# Side-chain swaps in a minibinder against a 3'-5' exonuclease

The surface this minibinder covers, on a 3'-5' exonuclease from Desulfovibrionaceae, is made mostly of loops. One presents a phenylalanine beside two lysines, another a histidine, and a third a largely polar stretch containing a cysteine.

Target sequence: MTTDSLDIPQQYLRAFTKEEINEMPLRHYEGEVVVVRSKSDLEQALEGMRDSSLLGFDTETRPVFKKGKKPGPPSLLQLATADCAYVFQLGVLPLDKGVCDILANRRILKTGVAVRDDILGLQKHSRFKPSGFVDLSDITAKYNLQTHGLRNMAANLLGFRISKSAQCSNWAKDKLTRQQVLYAATDAWISRELYLALEELGLT

Starting binder, 75 residues: MTKRYEQGNFVFIKIVDEEDGDQKLAIYDLEGDYYGIGNFGPPISTAQLLELIDDPELREAVRQVLEQIEAEDNQ

In silico complex, binder last:
């Protein structure tokens, strides 16, 4: 394999060590976040996403530690536009048909990392035929980029690190903490930013 | 890479992703029945993982395994 034939800058073809990533600036999503818990919040989210053709996508699920039990469906769905991150609490307001229509719309790209299990999980909440999903892991594998996982991709392609501090938490609780909301919003935002970076490199 | 630990009536498999260093603890009983898997290690606090475990016997076993892992990491 030769990376020179793909016209990819050399900096994207090496793996960063954990130590190198830890030295990078820490960033988080700093824009507007709407935690969708009511029909009014839902109407705001659907209006806010109406004209978007690219959404950052992620889910969060409460882990389960009990013999013979599988994790339930995702507790959160996150969709990020250029201007806002929408954090849907699916245990508070069930997954709406309007949102499912977005998830099924091939003209609206939903981009994330390792999205297959997320999609399968959401389908436990409601039936929809997923369309327009872009898995960033497929792109990095296709072009042999030496980065794996959302946080490594952020370091490699964007030059900063993002926190995992809320990753292992109870996403099914009624009232999310500020840290949980920030984490969930950041992951969806980064998924969108990573797609844009890859698009700028001509790899989408 | 993986490493096996035993504590109480449980078996733990530490899984470390070689590219990003992400750490997970997969949990089984002594008969091999699966209980779950959870992330741990900085920046994730030990308390975050323990709060997700309702069974006190399992929670104490996890606490002890995480202490052992931390001690090994400090050597």
């Amino acid at each position: 394999m030769t990376t020179d034939s793909l016209d990819i800058p050399q900096q994207y073809l090496r793996a960063f060590t954990k130590e190198e990533i830890n030295e990078m600036p820490l960033r988080h999503y700093e824009g507007e976040v709407v935690v969708v818990r009511s029909k009014s919040d839902l109407e705001q989210a659907l209006e806010g996403m109406r004209d978007s053709s690219l959404l950052g996508f992620d889910t969060e699920t409460r882990p389960v530690f009990k013999k013979g039990k599988k994790p339930g469906p995702p507790s959160l769905l996150q969709l990020a536009t250029a201007d806002c991150a929408y954090v849907f609490q699916l245990g508070v307001l069930p997954l709406d048909k309007g949102v499912c229509d977005i998830l099924a719309n091939r003209r609206i790209l939903k981009t994330g990392v390792a999205v297959r299990d997320d999609i399968l999980g959401l389908q436990k909440h409601s039936r929809f035929k997923p369309s327009g999903f872009v898995d960033l892991s497929d792109i990095t594998a296709k072009y042999n980029l030496q980065t794996h996982g959302l946080r490594n991709m952020a370091a490699n392609l964007l030059g900063f690190r993002i926190s995992k501090s809320a990753q292992c938490s109870n996403w099914a609780k009624d009232k999310l903490t500020r840290q949980q909301v920030l984490y969930a919003a950041t992951d969806a935002w980064i998924s969108r930013e990573l797609y844009l970076a890859l698009e700028e490199l001509g790899l989408t | 890479m993986t490493k096996r630990y035993e504590q109480g009536n449980f078996v733990f498999i530490k899984i470390v992703d070689e590219e990003d260093g992400d750490q997970k603890l997969a949990i089984y009983d002594l008969e091999g029945d699966y209980y779950g898997i959870g992330n741990f290690g900085p920046p994730i606090s030990t308390a975050q993982l323990l709060e997700l475990i309702d069974d006190p016997e399992l929670r104490e076993a996890v606490r002890q395994v995480l202490e052992q892992i931390e001690a090994e990491d400090n050597q």

All structures and binding effects here are predicted, and none is measured. Each variant is built on the current lead, the best design so far, and its swaps carry forward only if it takes over that role.

## Y35M

Binder Y35, on strand 4, rests against target K66 and K67 and shares a backbone hydrogen bond with K66. Y35M makes for a worse predicted binder. Methionine keeps the hydrogen bond and the K67 contact but loses the packing against K66, suggesting that a broad ring better supports both lysines.

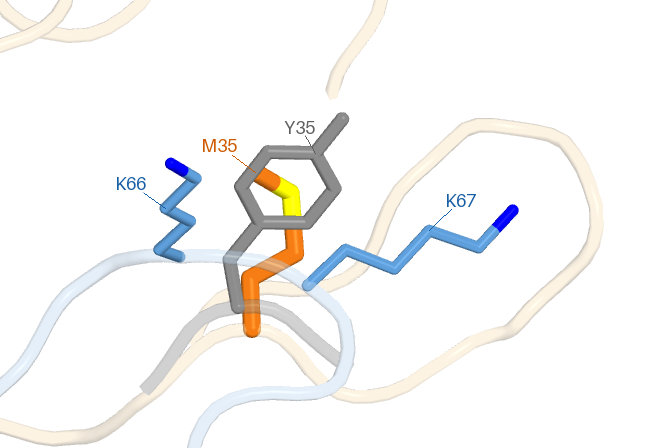
Y35M beside target K66 and K67, with the old side chain gray, the new one orange and target residues blue. Each close-up shows one of several predicted models, with close polar atoms joined by dashes; a bond that most other predictions lack is treated as absent in the text.

## E19Y+D22Y

Binder loop residue E19 touches target H148, while D22 on strand 3 forms a salt bridge with target K164. What E19Y+D22Y does to predicted binding is reduce it. The tyrosines touch the same partners, but a neutral ring cannot form the salt bridge, a plausible cost.

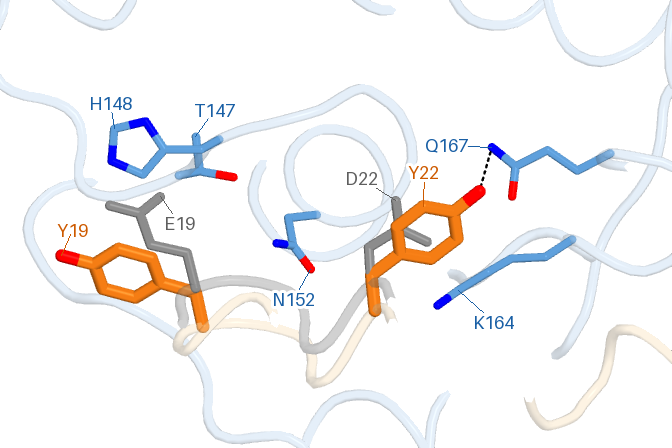
E19Y+D22Y near target H148, N152 and K164.

## Q48M

Consider Q48M on helix 1, where the binder's glutamine hydrogen-bonds to the backbone of target S165. Predicted affinity rises, and this variant becomes the current lead. Methionine lies against target A166, S169 and Q179. Nearby, binder I44 gains contact with target K164, and binder S45 a backbone hydrogen bond with target S165, so the benefit may come from a better-seated loop.

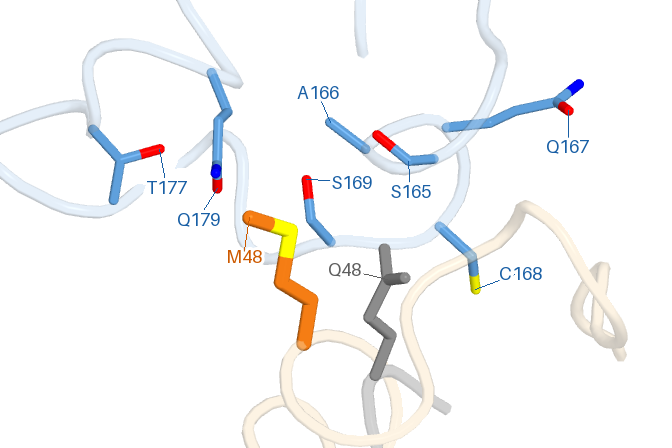
Q48M among target S165, A166, S169 and Q179.

## D20S+D54L

In the binder's loops, D20 grazes target H148 and N152, and D54 grazes target R62. For D20S+D54L, the computed result is a large loss of binding. Both new residues make only marginal contact, while binder M48 loses target Q179 and binder L49 loses target C168. The damage may be indirect, and neither swap can be singled out.

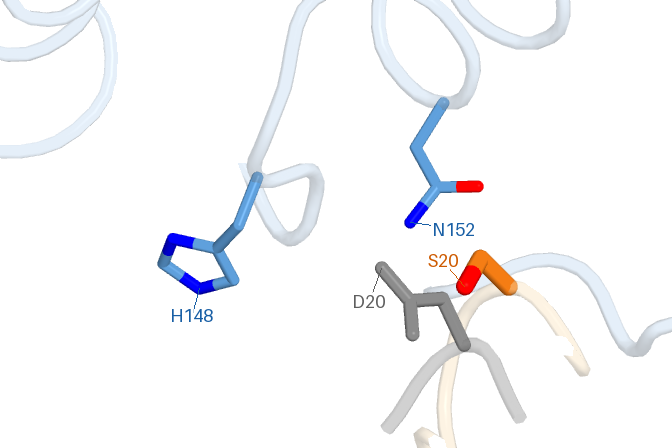
D20S near target H148 and N152.

## N39P

Binder N39, on strand 4, only brushes target Q167 and C168. Benchmarked against the current lead, N39P ranks about equally for predicted binding. Proline sits more closely against both residues, apparently without net benefit.

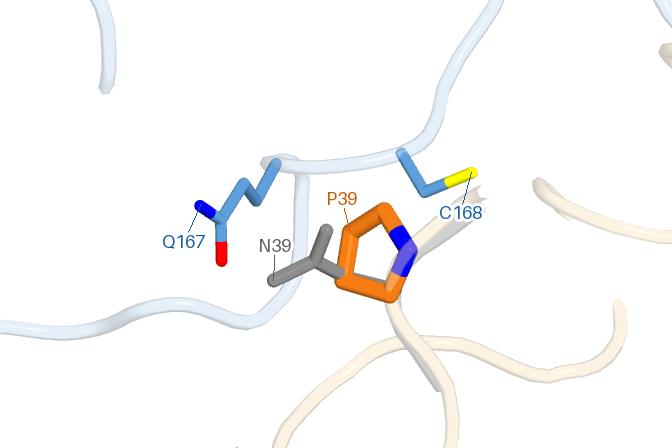
N39P beside target Q167 and C168.

## D20T+N39P

Binder D20 has only glancing contact with target H148 and N152, as binder N39 does with target Q167 and C168. D20T+N39P makes for an essentially unchanged binder in the predictions. Threonine meets H148 and hydrogen-bonds through its backbone to N152, and proline packs as before. Binder M48 loses target Q179, perhaps offsetting these additions.

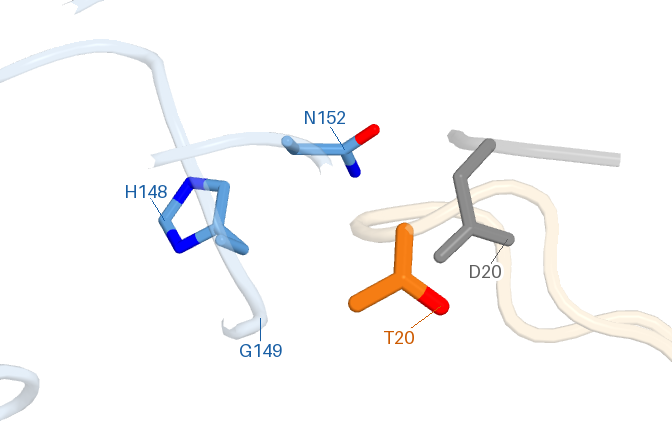
D20T near target H148, G149 and N152.

## M48K

Binder M48 lies against target A166, S169 and Q179. The modelled effect of M48K is to weaken binding. Lysine finds no steady partner, and although binder P43 gains target S165, binder I44, S45 and L49 each lose a contact. A charge is probably hard to accommodate among these uncharged target residues.

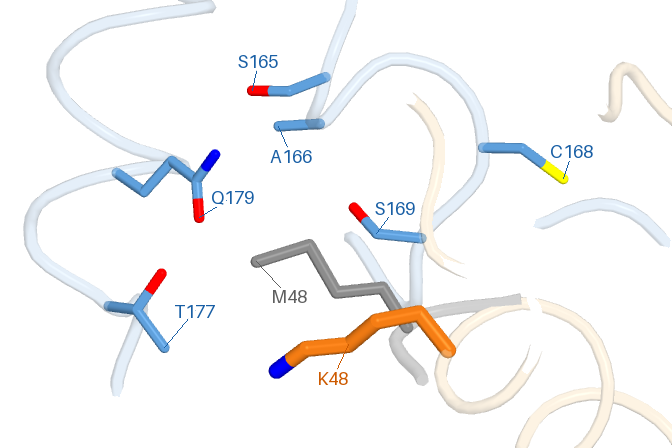
M48K among target A166, S169 and Q179.

## D29T

Consider D29T on strand 3. This binder aspartate forms a salt bridge with target K67 in the starting design but scarcely reaches it in the current lead. Predicted affinity falls sharply, and the binder cannot be placed reliably. So faint a contact does not explain this, though the charge may help position the lysine's loop.

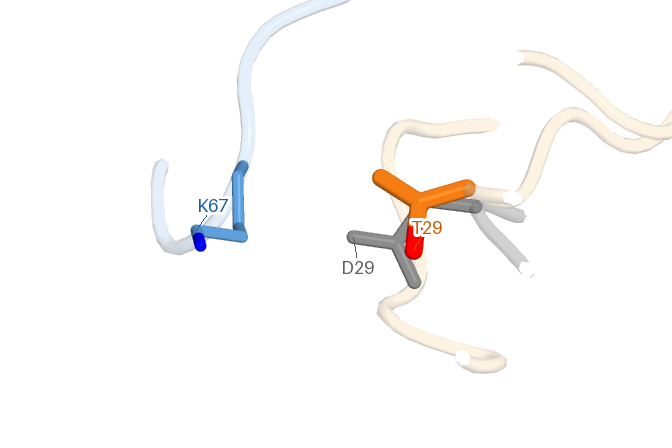
D29T beside target K67.

## P43E+M48Q

Binder loop residue P43 touches target K164, and binder M48 touches target A166, S169 and Q179. For P43E+M48Q, the result is a gain in predicted binding, making it the current lead. E43 forms a backbone hydrogen bond with target S165, while the restored glutamine keeps A166 and S169 and hydrogen-bonds to Q179. Replacing proline frees a backbone NH, which may help the loops pair, but the swaps are not tested separately.

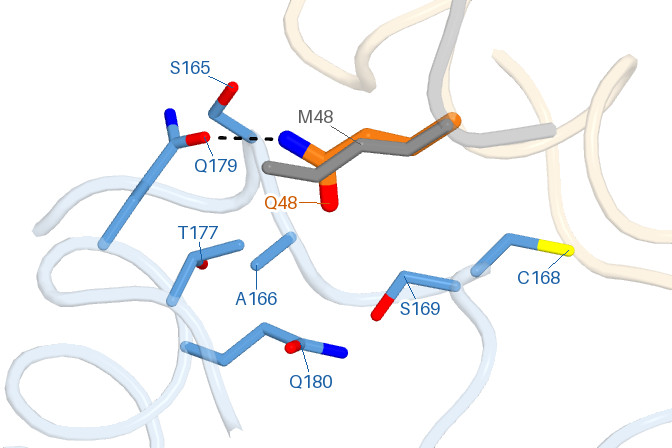
M48Q among target A166, S169 and Q179.

## D33E

Binder D33, in a loop, leans on target K67 and forms a salt bridge with it. Set against the current lead, D33E ranks about the same for computed binding. Glutamate keeps the contact without the bridge, so a nearby negative charge may suffice.

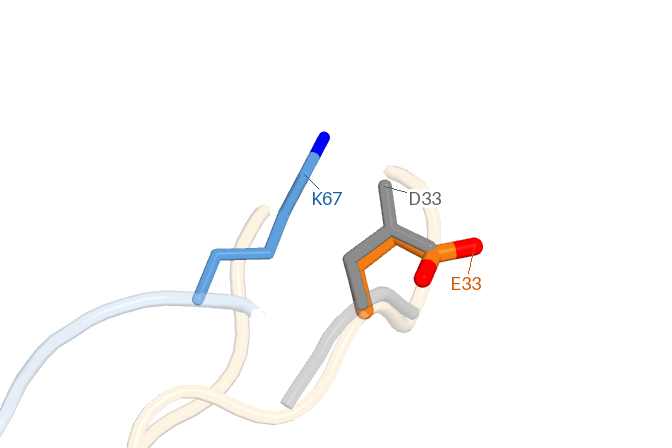
D33E beside target K67.

## E43K+L49F

Binder E43 pairs backbones with target S165. Binder L49, on helix 1, does so with target C168 and nestles against both C168 and target F65. E43K+L49F makes for a far worse predicted binder. The pose shifts, both backbone bonds disappear, and target K164 trades its salt bridge from binder D22 to D17. Phenylalanine still reaches F65, but its bulk, the charge reversal or both may unseat the binder.

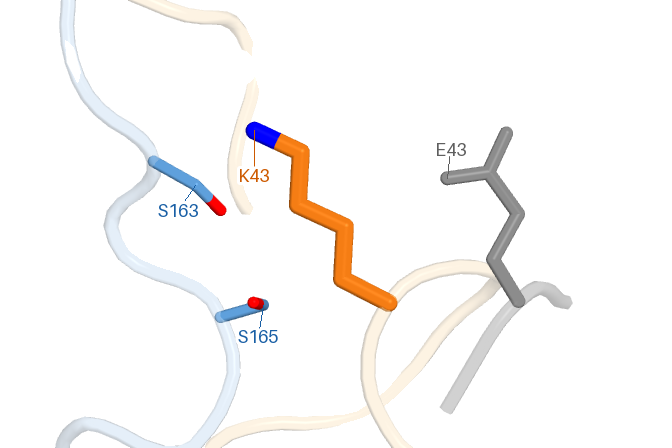
E43K near target S163 and S165, with the old binder laid onto the new pose.

## N39T+I44E

Binder N39 now rests on target Q167, and binder loop residue I44 spans target K164 and Q167. N39T+I44E reduces expected binding. Threonine keeps Q167, but glutamate moves to target S165, and binder E43 and Q48 lose their hydrogen bonds to the target. Isoleucine may brace this loop, although either swap could contribute.

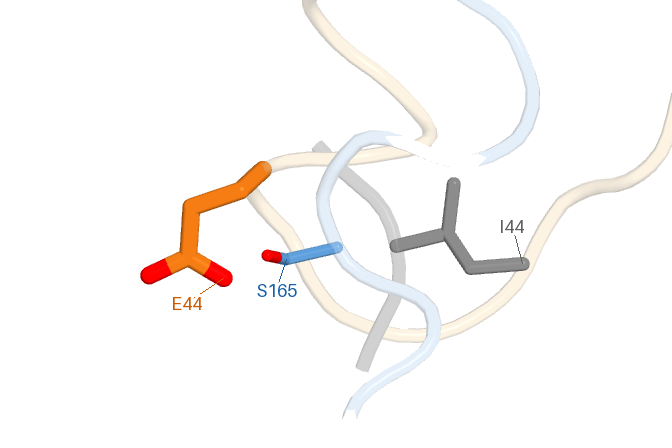
I44E near target S165, with the old binder superimposed on the new pose.

## S45H+L52F

Consider S45H+L52F. Binder loop residue S45 pairs backbones with target S165, while L52 on helix 1 contacts target P63, F65, C168, S169 and N170. Modelled affinity drops steeply. Phenylalanine keeps those neighbours and adds target R62, but histidine has no stable contact, and binder E43 and Q48 lose hydrogen bonds. Either larger side chain could be prying the loops apart.

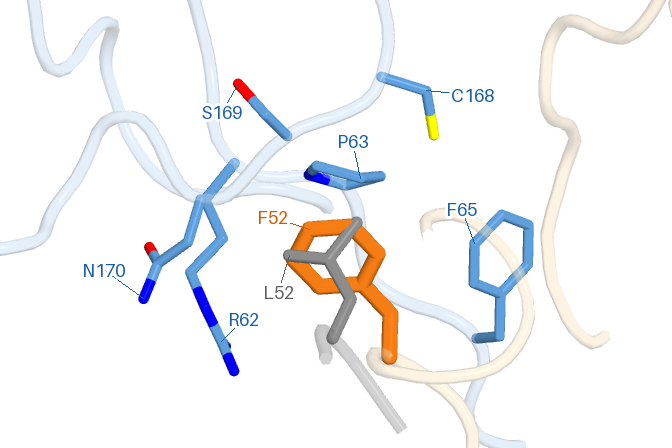
L52F among target R62, P63, F65 and C168.

## E19K+D20T

Binder E19 and D20 both touch target H148 in the current lead, and D20's backbone hydrogen-bonds to target N152. For E19K+D20T, the computed result is a gain in binding, and it becomes the current lead. The contacts stay the same and do not explain the gain. Making this loop less negative may help, though neither swap is tested alone.

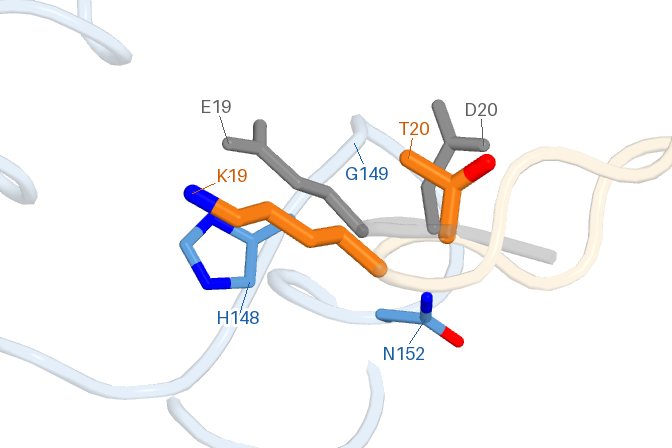
E19K+D20T near target H148, G149 and N152.

## N39P+Q48N

Binder N39 touches target Q167, while binder Q48 touches target S169 and hydrogen-bonds to target Q179. Compared with the current lead, N39P+Q48N ranks about level for predicted binding. Proline adds target C168, and the shorter asparagine keeps S169 but loses Q179, suggesting that this hydrogen bond is dispensable here.

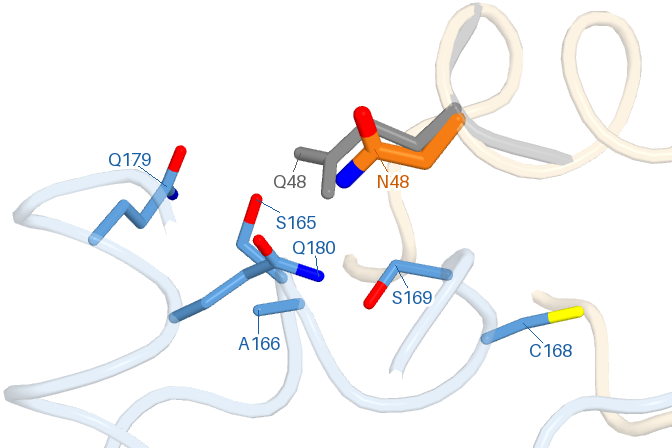
Q48N near target S169 and Q179.

## N39M

Binder N39 again starts against target Q167. N39M makes for a weaker binder in the model. Methionine only skims target Q167 and C168, so a long, flexible chain may fit less well than compact asparagine or proline.

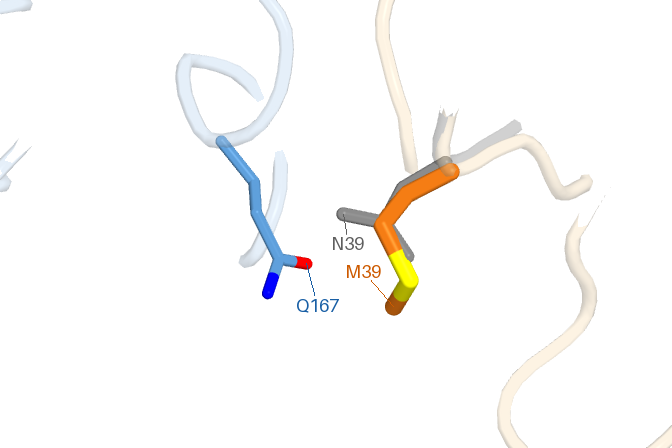
N39M beside target Q167.

## T20G+G38F

Binder T20 engages target H148 and N152, while G38 on strand 4 just reaches target F65 and C168. What T20G+G38F does to predicted binding is cut it severely. Glycine loses both of threonine's partners. Phenylalanine meets F65, but binder L52 loses C168 and binder I44 trades target Q167 for C168. A looser loop and crowding by the ring are both plausible causes.

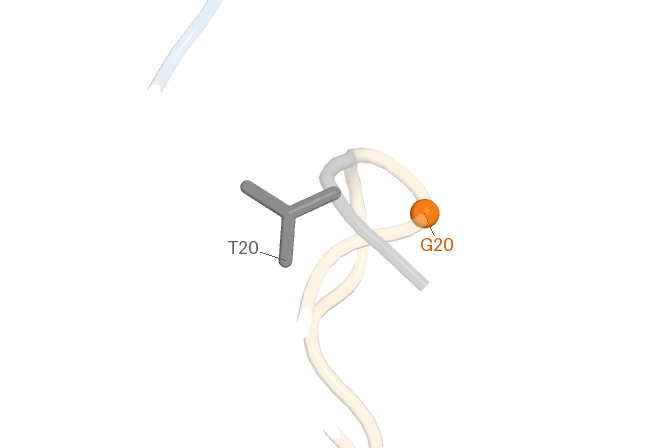
T20G with the old binder laid onto the new pose, and no target residue close enough to draw.

## L52E

Consider L52E, where the binder's leucine bridges target P63 and F65 on one loop and C168, S169 and N170 on another. Expected affinity is greatly lowered, and no reliable pose emerges. Burying a carboxylate beside nonpolar side chains is probably too costly.

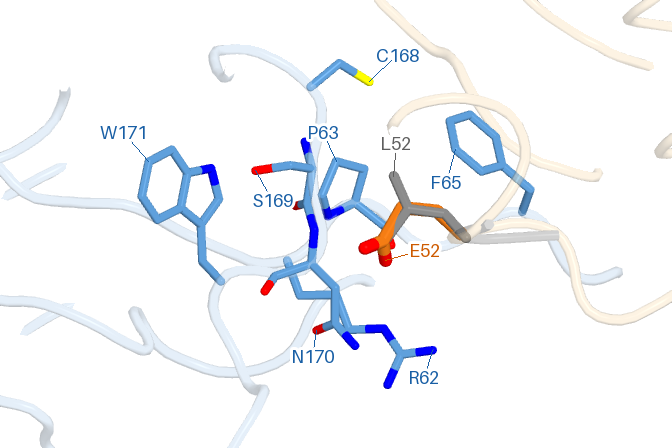
L52E near target P63, F65 and C168, with the variant laid onto the earlier design's pose.

## The resulting design

The best design carries E19K+D20T+P43E, with position 48 back at its original glutamine. Its predicted binding is far better than the start's, and its interface is modelled with confidence.

Final sequence: MTKRYEQGNFVFIKIVDEKTGDQKLAIYDLEGDYYGIGNFGPEISTAQLLELIDDPELREAVRQVLEQIEAEDNQ

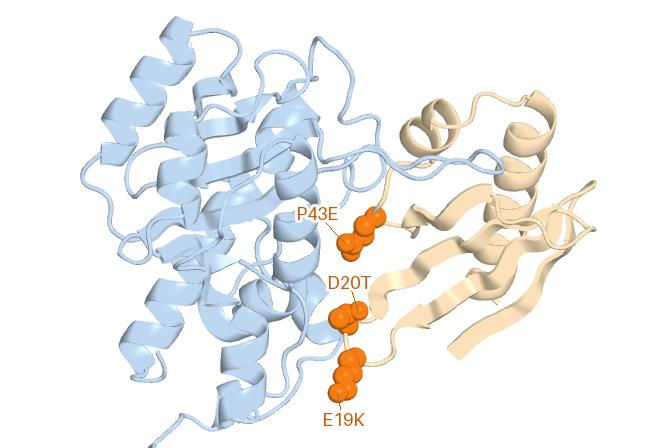
The final complex, with the target pale blue, the binder pale orange and side chains that differ from the start as orange spheres.

## What this target wants

The predictions favor a nonpolar patch around target F65, supplied by binder I27, L49, L52, I53 and L58, with the leucines at 49 and 52 also reaching target C168. Beside it, they favor binder E43 and S45 pairing backbones with target S165, with nonpolar I44 between them. Binder position 48 accepts uncharged glutamine, asparagine or methionine, depending on context, and position 39 suits asparagine or proline.

At the edges, they favor aromatic Y35 and acidic residues at binder positions 29 and 33 facing target K66 and K67, binder D22 opposite target K164, and binder K19 and T20 against target H148.

They argue against glutamate at binder position 52, lysine at 48, threonine at 29 and methionine at 35 or 39. New aromatic rings at 38, 49 or 52 also look risky, although each is seen only alongside another swap.